# Designing a minibinder for a recombinase domain

The target is a resolvase/invertase-type recombinase catalytic domain-containing protein from Erysipelotrichales.

Target sequence: MKNSLKVWIHCRVSNEHERYLLNYQKKKLLHLVNHSNLRVIGISSEVSKGTNPHSREISTMKTYAKRKEIDAILVYDPTRILVYDDMFAEFKMYCEMNDVVVISLQEIETSFQSFMLSK

Starting binder: NDEEKKEIKKEFKEWADELVKEMPEDDPEERKEMEKEVEDFLDEILEEFLKGHDGKFTDEDLLAAAIQLSIAIRAIYKRIKRRKAKKKKK

Structure prediction before any mutation:
Amino acid sequence: MKNSLKVWIHCRVSNEHERYLLNYQKKKLLHLVNHSNLRVIGISSEVSKGTNPHSREISTMKTYAKRKEIDAILVYDPTRILVYDDMFAEFKMYCEMNDVVVISLQEIETSFQSFMLSK
Amino acid sequence: NDEEKKEIKKEFKEWADELVKEMPEDDPEERKEMEKEVEDFLDEILEEFLKGHDGKFTDEDLLAAAIQLSIAIRAIYKRIKRRKAKKKKK
Repeated sequence: MKNSLKVWIHCRVSNEHERYLLNYQKKKLLHLVNHSNLRVIGISSEVSKGTNPHSREISTMKTYAKRKEIDAILVYDPTRILVYDDMFAEFKMYCEMNDVVVISLQEIETSFQSFMLSK
Repeated sequence: NDEEKKEIKKEFKEWADELVKEMPEDDPEERKEMEKEVEDFLDEILEEFLKGHDGKFTDEDLLAAAIQLSIAIRAIYKRIKRRKAKKKKK
């Protein structure tokens, strides 16, 4: 697995009546990265307001990053990690200090669509 | 068809090149290594999608390829920068 890139997928919704959207996020992200050169190491899901930087799920991702067991964390958008910009930035910085990129589906979609339009 | 496949590959190579140019690396050999690794990964992605298609890419396929390529580019870049930083640390 020398050339395999290891990916963690994280899903979050803000309240219980949105729980069905966790499966949507999970299936969408898995489908988009299901490829022999990417290996999904784990998937985490939570129903929470996204305001606790010390949640079990956040702590788990930080642990995997510190141990160099993943290369990237993939989310639907940055608020799936933490809703406050400063908290997200701190999480992202922690991951990057451990060589883990945090990637948002919506950000990549916007970047690629903008590139295609500029052509 | 073969022309459509060739054009899609060209478009993704151009998009990948733009992303790579935005990543600061002054050492020409390291930049060349990064570009080679990115090109190899792109070839693998496109070959996998071609196996699953009747010669046609859907919008979902293109988004999936873009996501996977973006992950690879950023991971390759950070690996190269980490290696370079270790060489400079004493």

All structures and binding effects here are computed, not measured.

## E to L at position 44, F to N at 49

Problem: What happens when the binder's second helix loses an acid and an aromatic ring?

Solution: Predicted affinity increases, making this mutant the current lead. Binder L44 keeps a backbone hydrogen bond to target H35 but loses touch with target N37, while binder N49 only grazes that histidine. These contacts do not explain the gain.

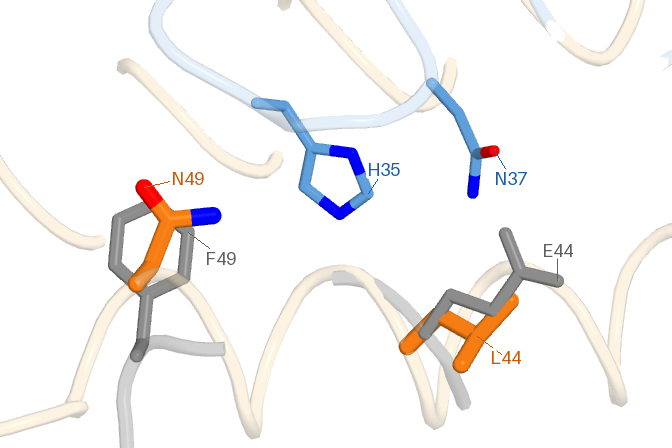
E to L at 44 and F to N at 49 near target H35 and N37, with old side chains gray, new ones orange and target residues blue. Each close-up shows one of several predicted models, with close polar atoms joined by dashes; only those that persist from model to model count as bonds in the text.

## L to D at position 63, I to Q at 67, Q to V at 68, R to M at 79

Problem: How does the third helix take this reshuffling of polarity?

Solution: The modelled interface deteriorates sharply, with no reliable placement. Binder L63 and I67 normally share target L105 in a hydrophobic patch, which may be a costly place for polar groups.

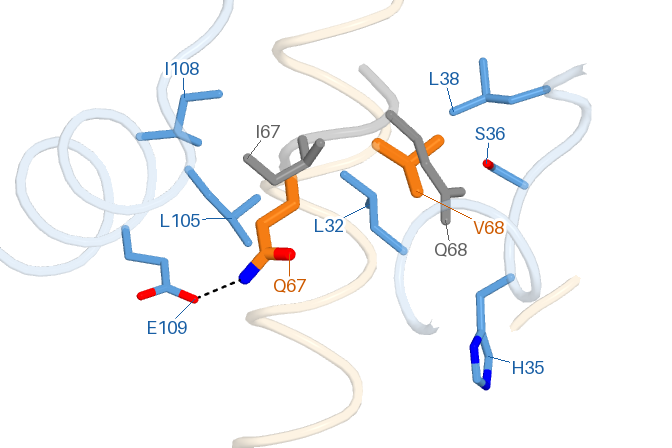
I to Q at 67 and Q to V at 68, with target L32, L38 and L105.

## A to S at position 64, I to L at 71, R to M at 82

Problem: What comes of these mutations along the third helix?

Solution: The predicted effect is negative. Binder S64 still meets target L32, but L71 exchanges target A72 for L38, and M82 cannot form the salt bridge to target D99. Altered packing may contribute.

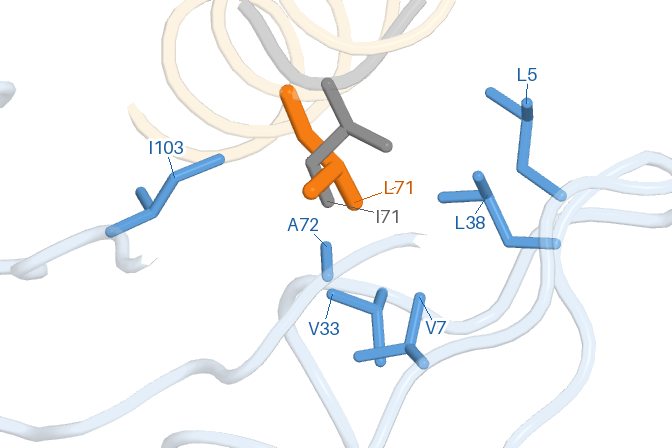
I to L at 71, with target L38, A72 and I103.

## E to W at position 11, Q to I at 68, I to F at 71, R to W at 74

Problem: Is there room for more hydrophobic bulk in helices one and three?

Solution: Predicted affinity decreases steeply, and the docking is uncertain. Crowding near target A72, V101 and I103 is plausible, as is losing binder Q68's hydrogen bond to the target backbone.

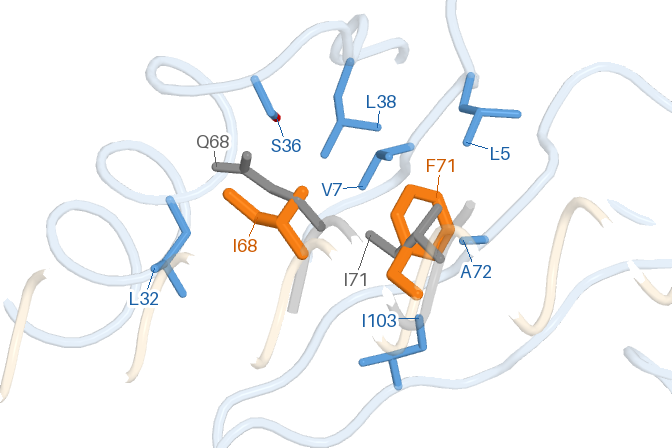
I to F at 71 and Q to I at 68, with target L38, A72 and I103.

## E to D at position 60, I to L at 71, I to M at 76

Problem: How do three conservative mutations in helix three fare?

Solution: The predicted effect is strongly negative. Binder D60 retains a salt bridge to target K28 but stops packing against it and H31. Binder L71 again leaves target A72, and M76 disengages from target M1. Shape seems to matter even when chemistry is similar.

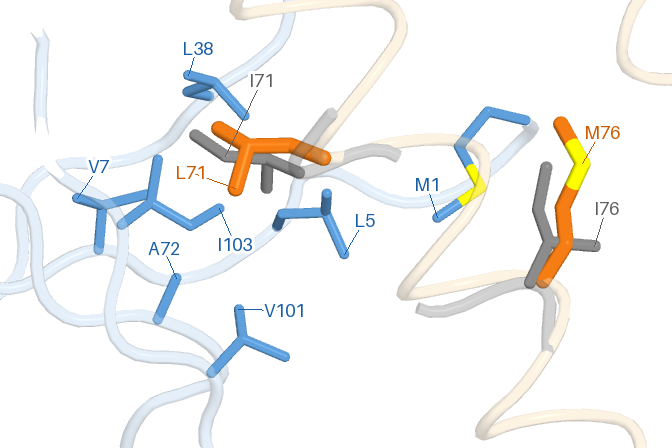
I to L at 71 and I to M at 76, with target M1, A72 and I103.

## E to I at position 11, E to V at 60, I to W at 67, I to Y at 71

Problem: What if two acids turn hydrophobic and two isoleucines turn aromatic?

Solution: The modelled interface deteriorates badly, leaving no trustworthy arrangement. Binder V60 cannot pair with target K28, and the rings may overfill the space beside target I103 and L105.

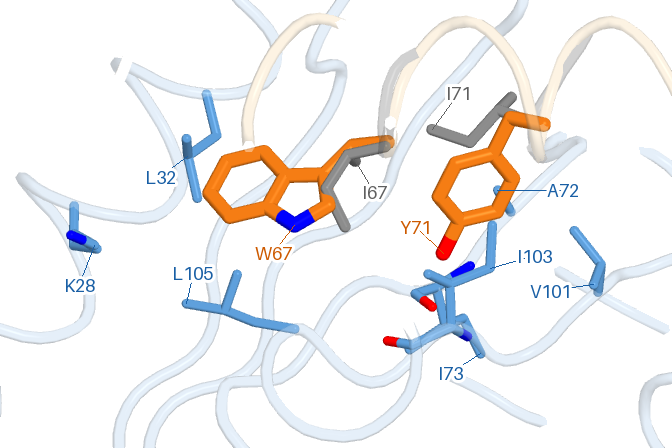
I to Y at 71 and I to W at 67, laid onto the earlier design's pose, with target L32, I103 and L105.

## E to D at position 14, L to Y at 63, I to V at 71, K to N at 78

Problem: How do three shorter side chains and a new ring perform?

Solution: A large decrease in predicted affinity follows. Binder D14 preserves the salt bridge to target K119, but Y63 abandons target L32 and L105, V71 loses target A72, and N78 scarcely reaches target D99. Thinner hydrophobic packing is a likely factor.

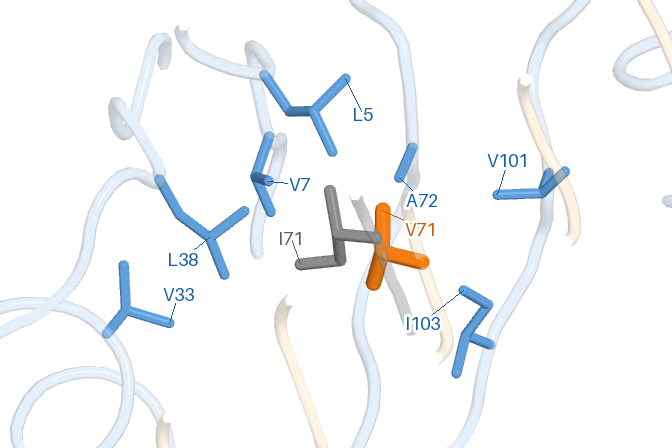
I to V at 71, with target A72 and I103.

## L to F at position 44, K to R at 78, R to E at 82

Problem: What does a ring in helix two do alongside a charge reversal late in helix three?

Solution: The modelled interface deteriorates. Binder R78 gains a salt bridge to target D99, but E82 replaces one with probable repulsion. Binder F44 meets target M1 and loses the hydrogen bond to target H35.

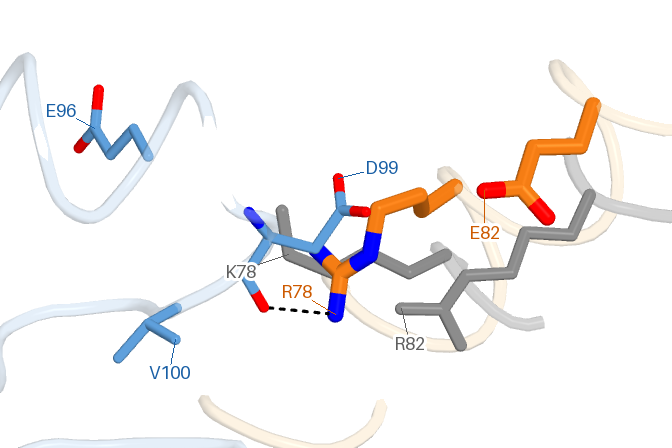
K to R at 78 and R to E at 82, with target E96 and D99.

## E to D at position 11, E to D at 60, Q to E at 68, A to V at 75

Problem: What follows from shortening two acids, adding another and enlarging an alanine?

Solution: The predicted effect is positive, and all four mutations enter the current lead. Binder D11 gains a salt bridge to target K119, D60 hydrogen-bonds to target H31, and E68 moves its hydrogen bond from the backbone of target L32 to that of N37. Binder V75 covers target M1 as well as L5. No single mutation can take the credit.

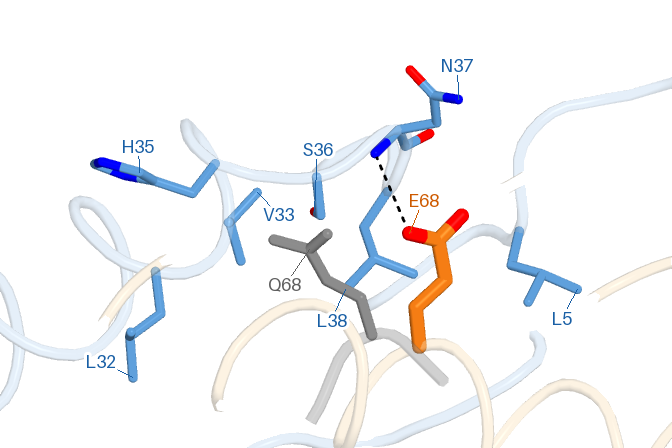
Q to E at 68, with target L32, N37 and L38.

## W to F at position 15, L to D at 44

Problem: How does a smaller ring in helix one combine with an acid in helix two?

Solution: Predicted affinity holds about steady, so the current lead stays. Binder F15 gives up target I108 and a hydrogen bond to S111 but keeps target F112 and F115, perhaps the more important partners. Binder position 44 is peripheral either way.

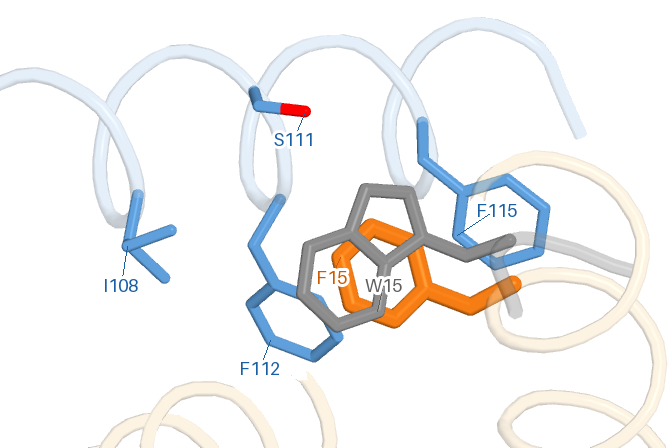
W to F at 15, with target S111, F112 and F115.

## K to R at position 10, W to V at 15, I to A at 71

Problem: What if one base replaces another while two hydrophobic residues shrink?

Solution: Predicted affinity decreases. Binder R10 has no lasting contact, V15 reaches only target F112, and A71 merely brushes the target pocket around A72 and I103. Both hydrophobic sites are probably underfilled.

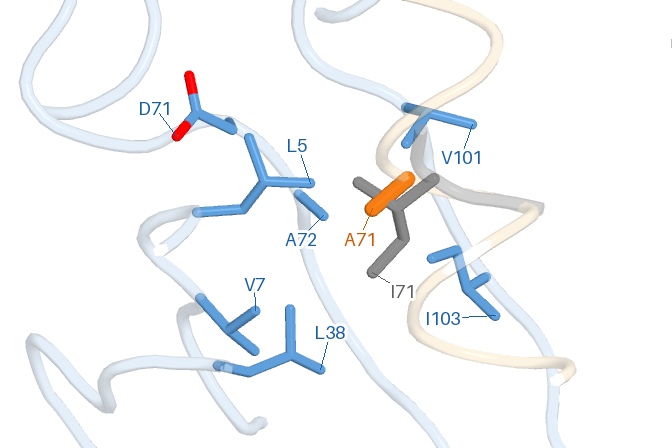
I to A at 71, with target L5, A72 and I103.

## D to E at position 11, I to T at 67, R to M at 82

Problem: What is the effect of a longer acid in helix one, with threonine and methionine in helix three?

Solution: The predicted effect is roughly neutral, and the mutations are dropped. Salt bridges to target K119 and D99 disappear, suggesting neither is essential. Binder T67 loses target L32 but holds target I108, possibly helped by its isoleucine-like branching.

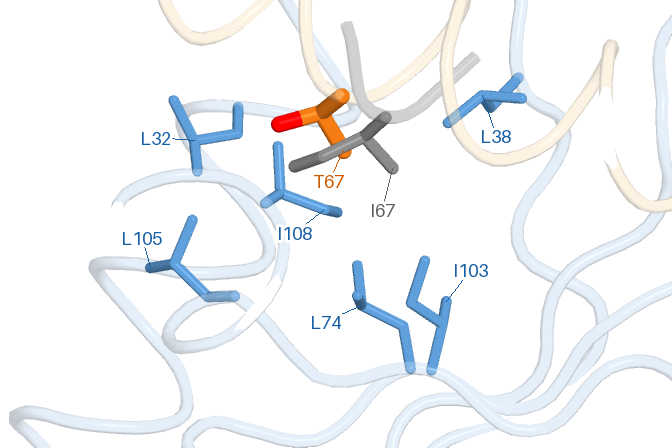
I to T at 67, with target L32 and I108.

## L to M at position 62, E to A at 68

Problem: How does helix three respond to a flexible methionine and a trimmed acid?

Solution: The modelled interface is about as good as before, and the current lead stands. Binder M62 settles against target F112, while A68 keeps target L38 but loses the hydrogen bond to N37. Gain and loss may cancel.

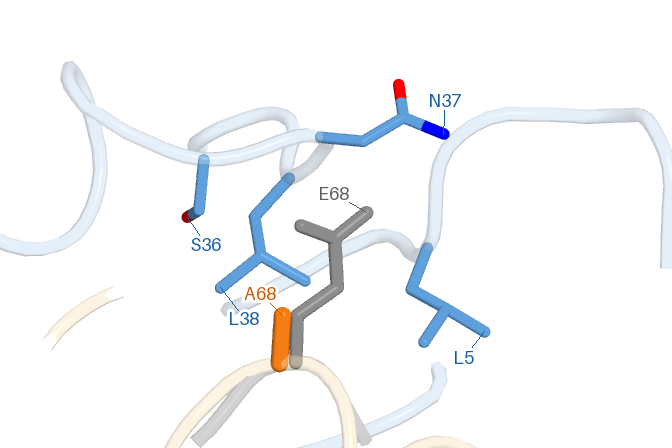
E to A at 68, with target N37 and L38.

## W to F at position 15, E to K at 48, S to T at 70

Problem: What does one mutation in each helix bring?

Solution: The modelled interface improves, and this mutant becomes the current lead. Binder F15 rests on target F112 and F115, and K48 stays against target N37. Binder T70, with an extra methyl group, packs against target I108, which serine hardly reached. It may take over the contact tryptophan vacates, though no mutant isolates this.

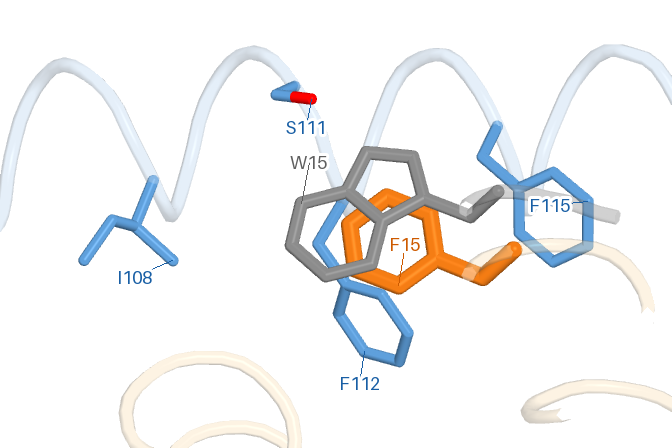
W to F at 15, with target I108, F112 and F115.

## L to D at position 44, Y to H at 77, R to K at 82

Problem: Do these mutations in helices two and three matter?

Solution: Predicted affinity barely moves, so none is kept. Binder D44 and H77 make no persistent contact, and K82 preserves the salt bridge to target D99.

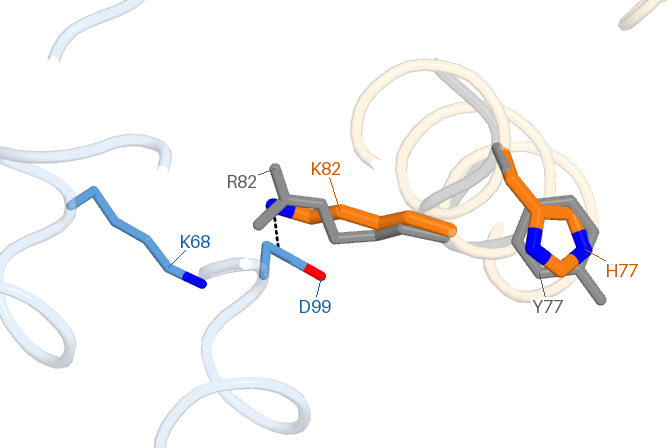
R to K at 82 and Y to H at 77, with target K68 and D99.

## F to Q at position 12, R to G at 74

Problem: What happens with glutamine in helix one and glycine in helix three?

Solution: The predicted effect is negative. Binder Q12 still touches target F112, but without a ring. Binder G74 loses arginine's packing on target V101 and I103 and its salt bridge to target E107, and may also loosen the helix.

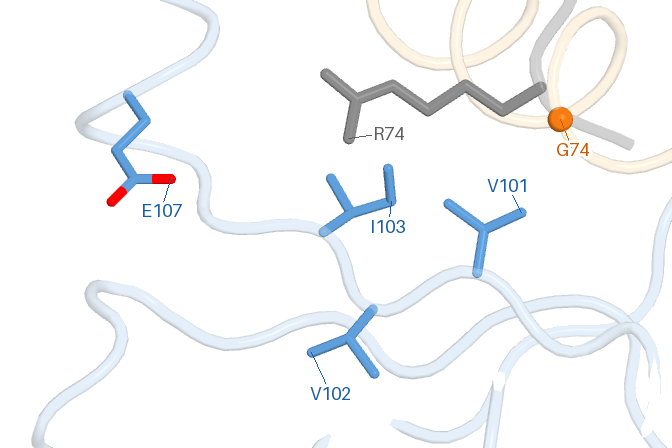
R to G at 74, with target V101, I103 and E107.

## F to Q at position 15, I to F at 71

Problem: Can phenylalanine move from the first helix to the third?

Solution: Predicted affinity decreases markedly. Binder Q15, E14 and E18 all lose target F115. Binder F71 reaches further, to target V7 and L74, but extra contacts need not mean a better fit.

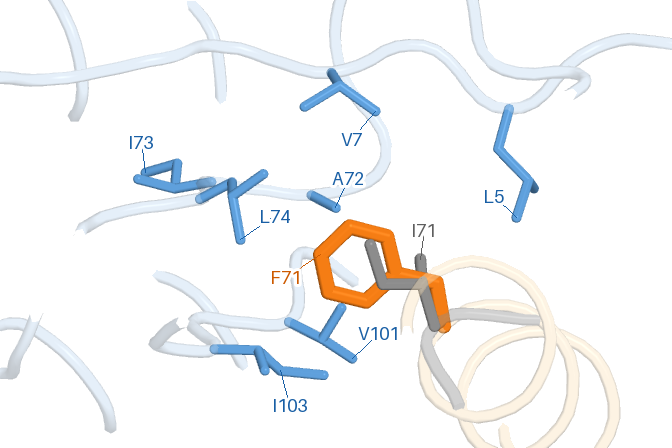
I to F at 71, with target V7, L74 and I103.

## The final design

The best design is the lead completed by F15, K48 and T70. It also carries D11, L44, N49, D60, E68 and V75. Its interface is confidently modelled, and its predicted affinity is far above the start's.

Final binder: NDEEKKEIKKDFKEFADELVKEMPEDDPEERKEMEKEVEDFLDLILEKNLKGHDGKFTDDDLLAAAIELTIAIRVIYKRIKRRKAKKKKK

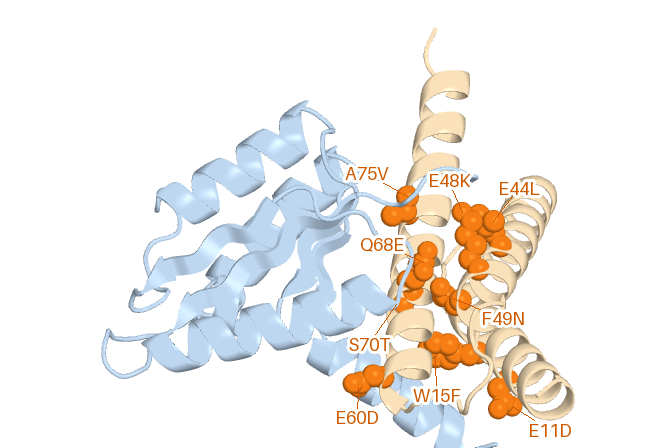
The final complex, with the target pale blue, the binder pale orange and side chains that differ from the start as orange spheres.

## What this target wants

The predictions favor a hydrophobic face on the binder's third helix: L63, I67 and T70 against target L32, L105 and I108, and I71 against target A72 and I103. Threonine is tolerated at 67, but every mutant replacing I71 fares worse, although always alongside other mutations. In helix one, they favor aromatic residues at 12 and 15 against target F112 and F115.

Around this core, the favored binder has D11 near target K119, D60 near H31, E68 near N37, V75 on L5 and R74 reaching E107. Binder position 44 is fairly forgiving.

The predictions argue against reshaping binder I71, placing an acid or ring at 63, removing the ring at 15, stripping R74, or facing target D99 with an acid at 82.